Biochemist: A tyrosine in a loop of our target, a gamma carbonic anhydrase family protein, offers both an aromatic ring and a hydroxyl to a 92-residue minibinder.

The target sequence is: MIRSYQGKTPKIHPTAWGSEAAYVVGDVEIGEYSSVWPGTVIRGDTIKITLGNYVDIQDNCVLHADSDALYEDYVSLGHGVTSHAKHIKTNCLIGNGATLNDGVILGELSIVASGAVVLEK

The starting binder is: SEVYVMEGISEEEFDEFLEELLQVLPFQLGLSDEQMEKVEDLVEKIIEAGGDEEANEKILEEFVEENPNMPEEPLEHFVLKVIKMQKLAAQN

The two are predicted to dock like this:
Amino acid sequence: MIRSYQGKTPKIHPTAWGSEAAYVVGDVEIGEYSSVWPGTVIRGDTIKITLGNYVDIQDNCVLHADSDALYEDYVSLGHGVTSHAKHIKTNCLIGNGATLNDGVILGELSIVASGAVVLEK
Amino acid sequence: SEVYVMEGISEEEFDEFLEELLQVLPFQLGLSDEQMEKVEDLVEKIIEAGGDEEANEKILEEFVEENPNMPEEPLEHFVLKVIKMQKLAAQN
């Protein structure tokens, strides 16, 4: 499900895939060959959320943030991730059920354990 | 404290991450079942190489040469993730 919010409509590349059971709302960009799986909510209401190319956001994730957020190419979020991260760099793997608090920045090729809680430093 | 743990992953975590990556990969790259069988063989070779960087480079180069119809750059990134996971699993 794709929804506009306050005049902003998600911009989703034609090669990307989004489940009908996902909610992508507002100022959201999704790049080439990226995927958004069932039950996921991506809400760019007062901020912009950008997903690069070859990003996969698996089932039942929540993506929001208090400032503009960027998920670089080849990032993978496991099932049930709650993310308020600011910047997730290329090739990060986020384990199932992890929580990324507001302002989190992960360096390239970081792996977050399933169920972990990551805090901004 | 509740800082994420990046010093190692268990064999169960390795298998879980790998299984999930393999479930998404054919969808993202438009790979056939036959092509995915070749990707799984690639992963087995990388695992058997045990972290040997020269062996991994050769394995990937041969795979790309033998499979010119597969997208090279996304596969290289996939392999980088498998190698990183293997290194973290070996630290446990």

How do they meet?

Structural biologist: All structures and outcomes here are computed, with binding inferred from modelled complexes and never measured. Binder helices 1 and 4 lie across target loops bearing that tyrosine, Y74, along with Y54, L93 and I111. Each mutant is built on the running best, initially the starting design, and compared with it.

Biochemist: Take E13→N/P74→D/L88→F. Binder E13 grazes target A113, P74 rests against target Y54 and Y74, and L88 against target I111.

Structural biologist: This mutant underperforms badly in silico. It has no reliable pose, so its contacts are unknown. A carboxylate may sit poorly between the tyrosines, but the mutations can't be separated.

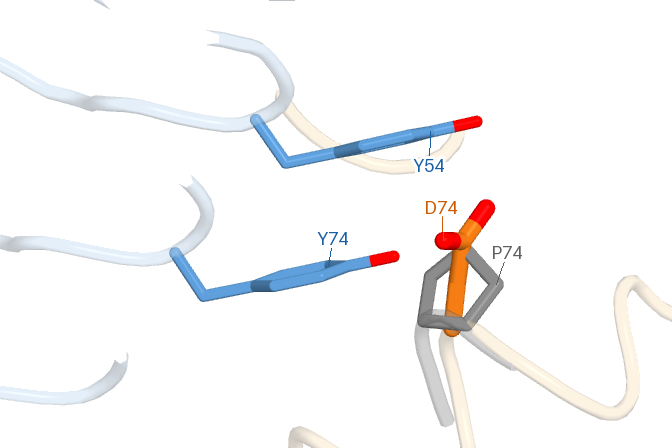
Binder P74→D, overlaid on the earlier pose near target Y54 and Y74, with the old side chain gray, the new one orange and target residues blue. These views use one predicted model apiece and draw its polar contacts as dashes; the description keeps to bonds found in a majority of the models.

Biochemist: What about E16→D? Binder E16 hydrogen-bonds to target N96.

Structural biologist: Predicted binding is essentially unchanged. The shorter aspartate makes no lasting contact with the target, which suggests that hydrogen bond is dispensable.

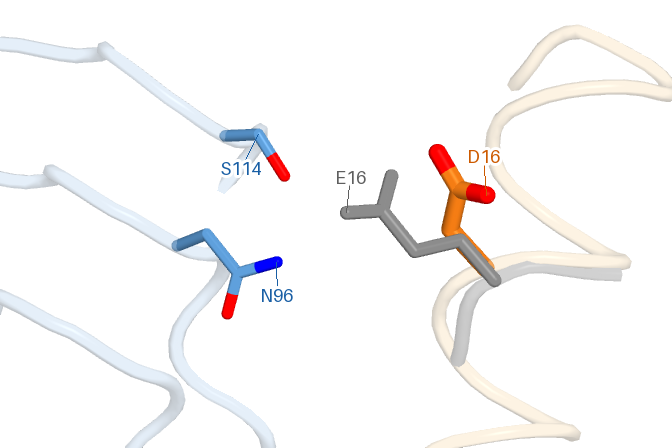
Binder E16→D near target N96 and S114.

Biochemist: In helix 4, H77 lies against target Y74 and N91 and hydrogen-bonds to N91. What does H77→D do?

Structural biologist: It is predicted to diminish binding. Aspartate keeps those contacts, although binder Q28 loses its hydrogen bond to the target Y54 backbone. Perhaps a negative charge is costly to shield from water here.

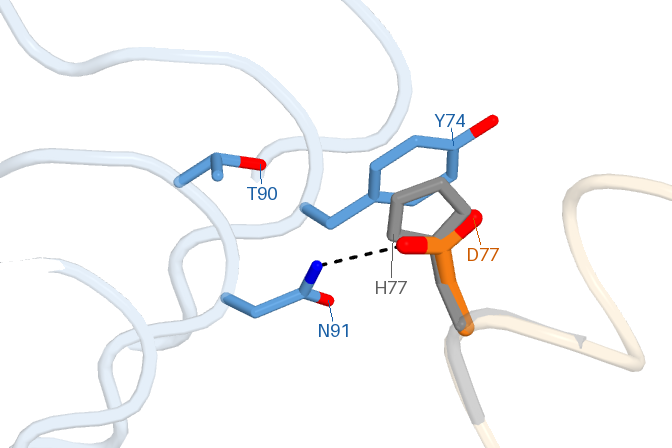
Binder H77→D near target Y74 and N91.

Biochemist: And K81→F? The lysine hydrogen-bonds to the backbone of target Y74 and packs against target N91 and L93.

Structural biologist: Predicted binding falls sharply. Phenylalanine touches target N91, C92 and L93 but cannot make the hydrogen bond. Binder P74 also loses target Y74, and binder M85 loses target L93 and I111. Lysine probably suits this spot because its slender chain packs while its amine reaches the backbone.

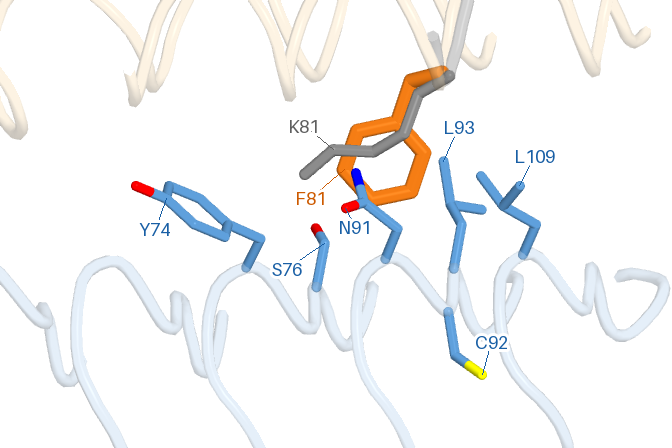
Binder K81→F among target Y74, N91, C92 and L93.

Biochemist: Consider F27→Y/P74→F/K84→F. Binder F27 meets target W17 and W37, P74 meets target Y54 and Y74, and K84 meets target L109 and I111.

Structural biologist: The mutant underperforms in silico. Both new phenylalanines keep the old partners, but binder Y27 retains only target W37, and binder M85 loses target I111. The added bulk may disturb the fit, though no single mutation can be blamed.

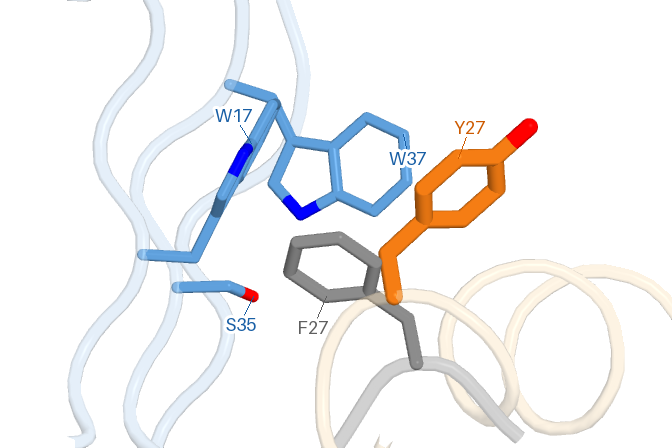
Binder F27→Y beside target W17 and W37.

Biochemist: How about E20→H/V24→Q/L29→F? Binder E20 hydrogen-bonds to target N96, V24 touches target D56, and L29 touches target Y54.

Structural biologist: Together they are predicted to diminish binding. The histidine hydrogen-bonds to target D56, Q58 and S76, and the other replacements keep their partners. However, binder E16 loses its bond to target N96, and binder Q28 its bonds to the target Y33 and Y54 backbone. The new polar contacts may not repay the cost of shedding water.

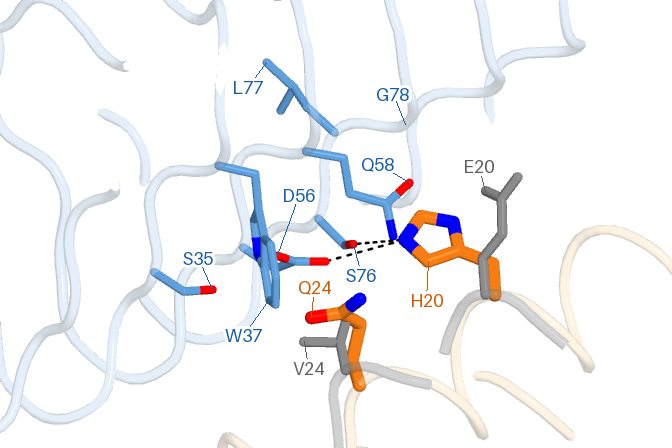
Binder E20→H/V24→Q near target D56, Q58 and S76.

Biochemist: Then E2→I/F17→P/K81→T. Binder E2 has no regular partner, F17 lies on target L93, G95 and I111, and K81 bridges target Y74, N91 and L93.

Structural biologist: It underperforms by a wide margin in silico. Binder I2 reaches target K121, and new backbone hydrogen bonds involve target N91 and L109, but the proline and threonine keep only target L93. Lost packing, the missing lysine bond and proline's tendency to distort helices could all contribute.

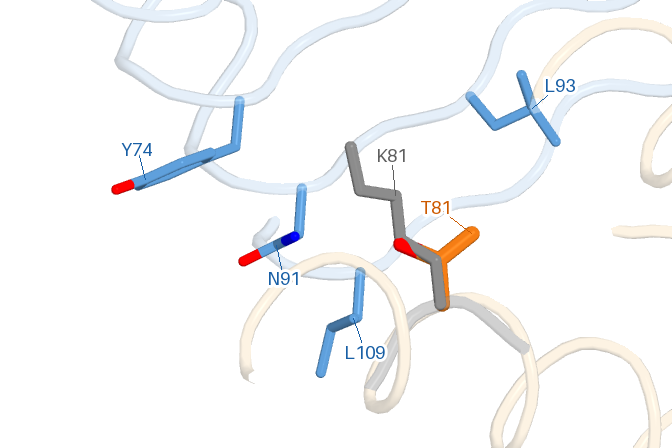
Binder K81→T near target Y74, N91 and L93.

Biochemist: What of F17→V/V24→M/L88→Y? Binder F17 covers the target L93 patch, V24 touches target D56, and L88 touches target I111.

Structural biologist: The combination is predicted to diminish binding greatly. Valine holds only target L93, methionine moves to target W37 and Q58, and tyrosine stays on target I111. Hydrogen bonds rearrange elsewhere, and binder P74 loses target Y74. Valine may be too small to replace the ring, but it isn't tested alone.

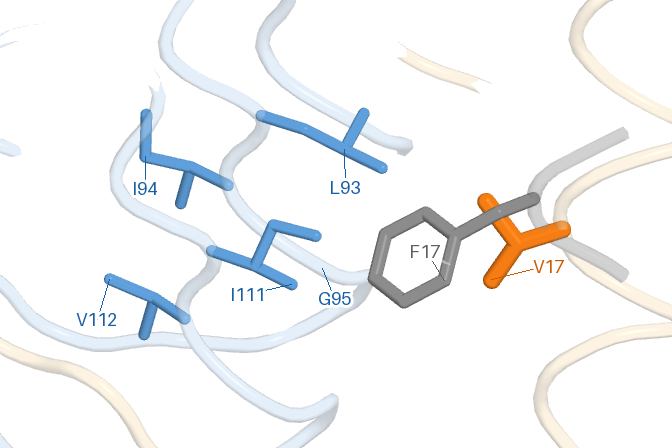
Binder F17→V near target L93, G95 and I111.

Biochemist: Binder Y4, in a loop, only brushes target S110. What happens with Y4→F?

Structural biologist: It performs about equally in silico. The phenylalanine skims target G107, and the hydroxyl seems unimportant at this edge.

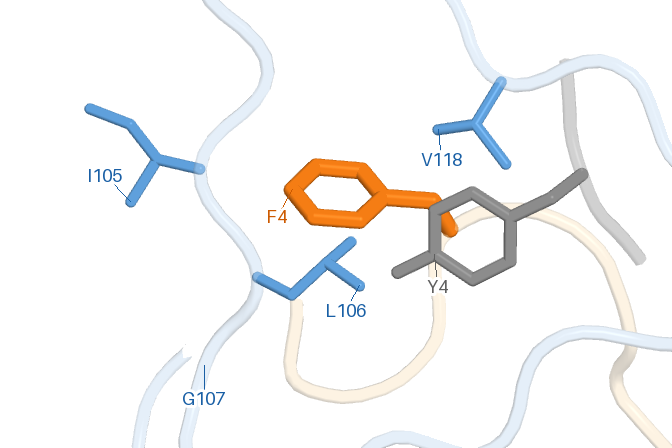
Binder Y4→F near target G107 and V118, with the old binder overlaid on the new pose.

Biochemist: Now Q28→M/P74→L/M85→I. Binder Q28 packs against target Y54 and hydrogen-bonds to the target backbone at Y33 and Y54. P74 meets target Y54 and Y74, and M85 meets target L93 and I111.

Structural biologist: This one heavily underperforms in silico. Methionine keeps the packing without the hydrogen bonds, leucine keeps both tyrosines, and isoleucine hardly reaches its partners. Binder E16 also loses target N96. Hydrophobicity apparently cannot replace fit, though each mutation's share is unclear.

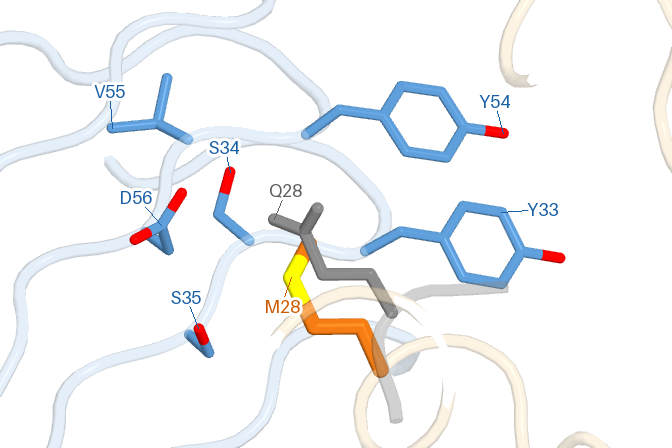
Binder Q28→M near target Y33 and Y54.

Biochemist: And M85→Q alone, where the binder methionine contacts target L93 and I111?

Structural biologist: That is predicted to diminish binding. Glutamine touches the same residues, so the likely cost is a polar amide pressed against hydrocarbon side chains that cannot hydrogen-bond with it.

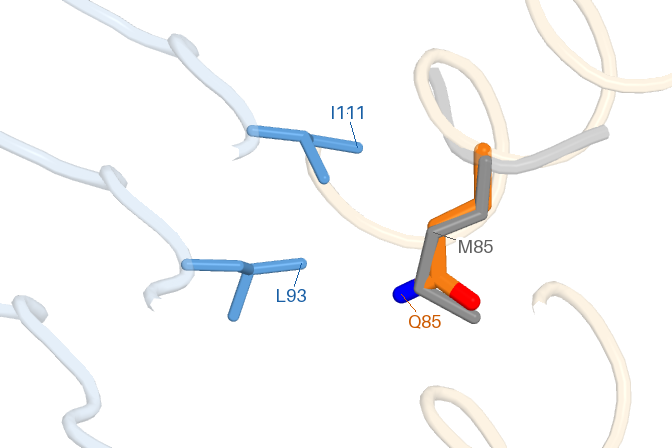
Binder M85→Q beside target L93 and I111.

Biochemist: Binder L21 also leans on target L93. What about L21→S?

Structural biologist: It underperforms the running best in silico. Serine makes no sustained target contact, and is probably too short and polar to cover that leucine.

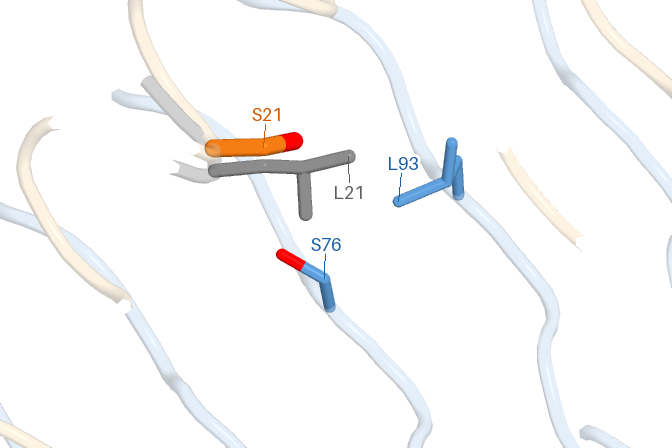
Binder L21→S near target S76 and L93.

Biochemist: Take E16→R/F17→R/L29→I. Binder E16 bonds to target N96, F17 lies on target L93, G95 and I111, and L29 on target Y54.

Structural biologist: Weaker binding is predicted. Binder R16 grazes target N96 and S114, R17 keeps only target L93, and I29 scarcely meets target Y54. Binder E13 gains a hydrogen bond to target S114, while binder Q28 loses target Y33 and binder P74 loses target Y74. Charge on the hydrophobic patch is one plausible cause among several.

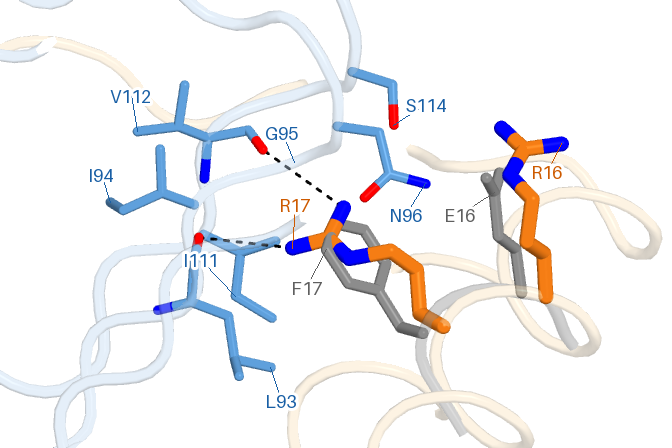
Binder E16→R/F17→R near target L93, G95, N96 and I111.

Biochemist: What does E2→K do, given that the binder glutamate has no stable target contact?

Structural biologist: It leaves predicted binding about level. The lysine lies against target K121, and binder M6 gains a backbone hydrogen bond with target I111, while binder Q28 loses its bond to target Y54. Charge seems to matter little at this loop position.

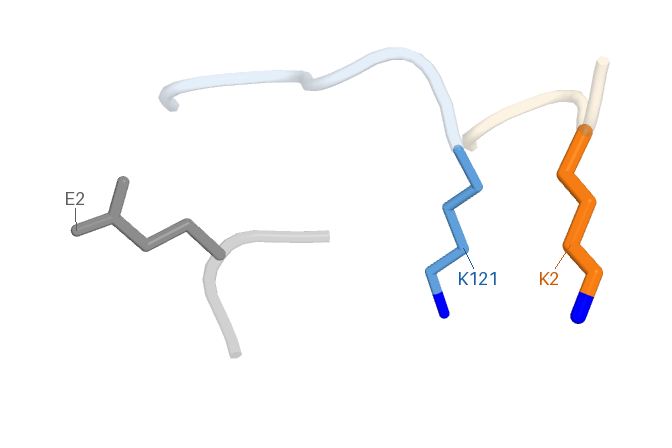
Binder E2→K near target K121, with the old binder overlaid on the new pose.

Biochemist: Consider E16→M/V24→I/H77→S. Binder E16 bonds to target N96, V24 touches target D56, and H77 sits against target Y74 and N91, hydrogen-bonding to the latter.

Structural biologist: This mutant outperforms the starting design in silico and becomes the running best. Methionine only brushes target N96, while isoleucine adds target W37 alongside D56. Serine keeps the target Y74 contact and the N91 bond, and binder E73 now packs against and hydrogen-bonds to target Y74. The smaller, neutral serine may make room there, and isoleucine may fill space, but the credit belongs to the set.

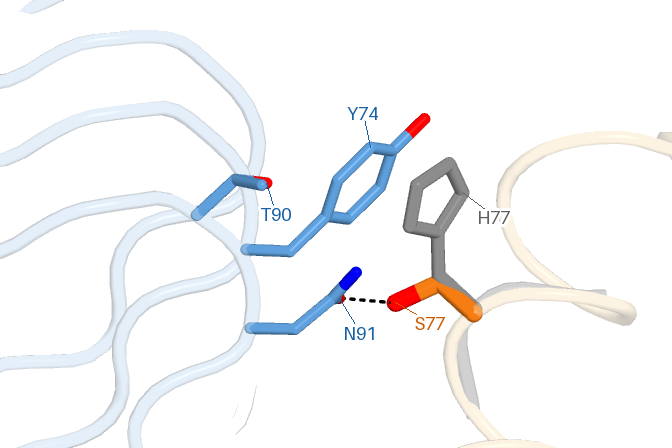
Binder H77→S near target Y74 and N91.

Biochemist: On that background, what about F17→W? The binder phenylalanine lies on target L93, G95 and I111.

Structural biologist: It is predicted to diminish binding. Tryptophan spreads over target S76, G78, L93, I94 and G95 but leaves I111, as does binder M85. Despite new contacts elsewhere, including binder E20 bonding to target H79, the larger ring may fit the patch less well.

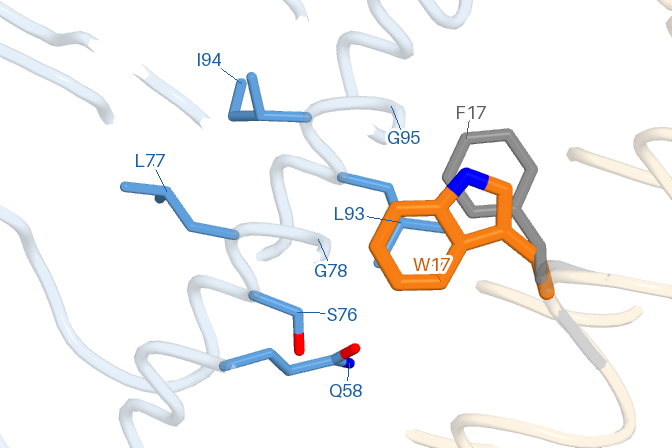
Binder F17→W among target S76, G78, L93, I94 and G95.

Biochemist: And E20→M, replacing the binder glutamate that hydrogen-bonds to target N96?

Structural biologist: That is predicted to boost binding, and it is carried into the running best. Methionine lightly touches target Q58, S76, G78 and I94, and binder M6 gains target A113. Such faint contacts don't fully explain the gain. A nonpolar side chain may simply be cheaper to shield from water here.

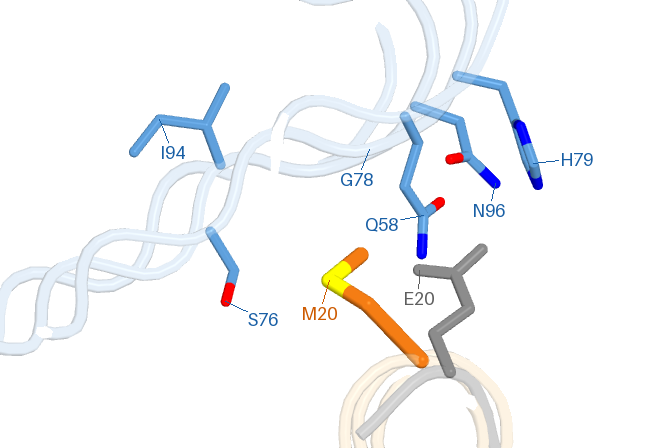
Binder E20→M near target Q58, S76, G78 and I94.

Biochemist: In this background, binder M85 rests on target L93. What does M85→A do?

Structural biologist: The mutant roughly matches the running best in silico and isn't kept. Alanine just grazes target I111, binder E13 gains a hydrogen bond to the target S114 backbone, and binder K81 stops packing against target Y74. Set beside glutamine, this suggests the position tolerates lost bulk better than added polarity, though the backgrounds differ.

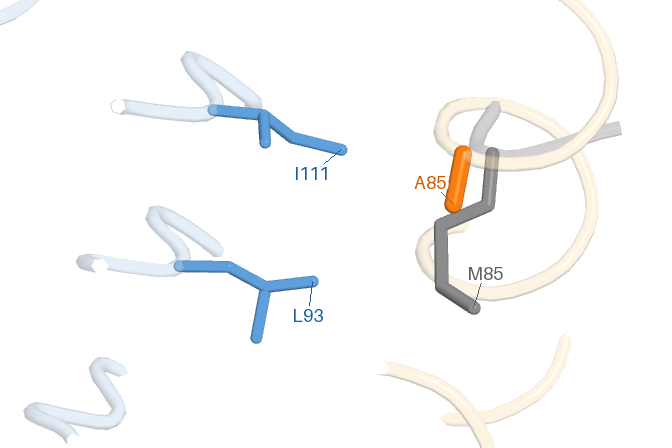
Binder M85→A near target L93 and I111.

Biochemist: Which design comes out best overall?

Structural biologist: The one carrying E16→M/E20→M/V24→I/H77→S, which outperforms the start in silico and has a confidently predicted interface.

Its sequence is: SEVYVMEGISEEEFDMFLEMLLQILPFQLGLSDEQMEKVEDLVEKIIEAGGDEEANEKILEEFVEENPNMPEEPLESFVLKVIKMQKLAAQN

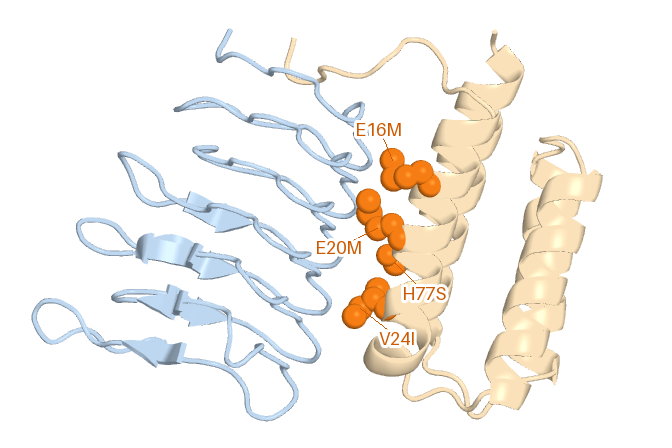
The final complex, with the target pale blue, the binder pale orange and side chains that differ from the start as orange spheres.

Biochemist: So what does this target want from a binder?

Structural biologist: The predictions favor hydrophobic cover over target L93 and I111, with phenylalanine at binder position 17 and leucine at 21, supported by M85, K84 and L88. They favor lysine at binder 81, reaching the target Y74 backbone, and methionine over glutamate at 20.

The best design also has a small, neutral hydrogen-bonding residue at binder 77 for target N91, and isoleucine at 24 against target W37, though these are only tested together with M16. Binder E73 and P74 engage target Y74, Q28 packs against target Y54, and F27 meets target W17. Those roles rest on modelled contacts or combined mutations, so they are less certain.

In the binder, the predictions argue against tryptophan at 17, serine at 21, aspartate at 77, phenylalanine at 81 and glutamine at 85. They favor side chains that match the shape and polarity of the target surface, and show no need to preserve the hydrogen bonds to target N96.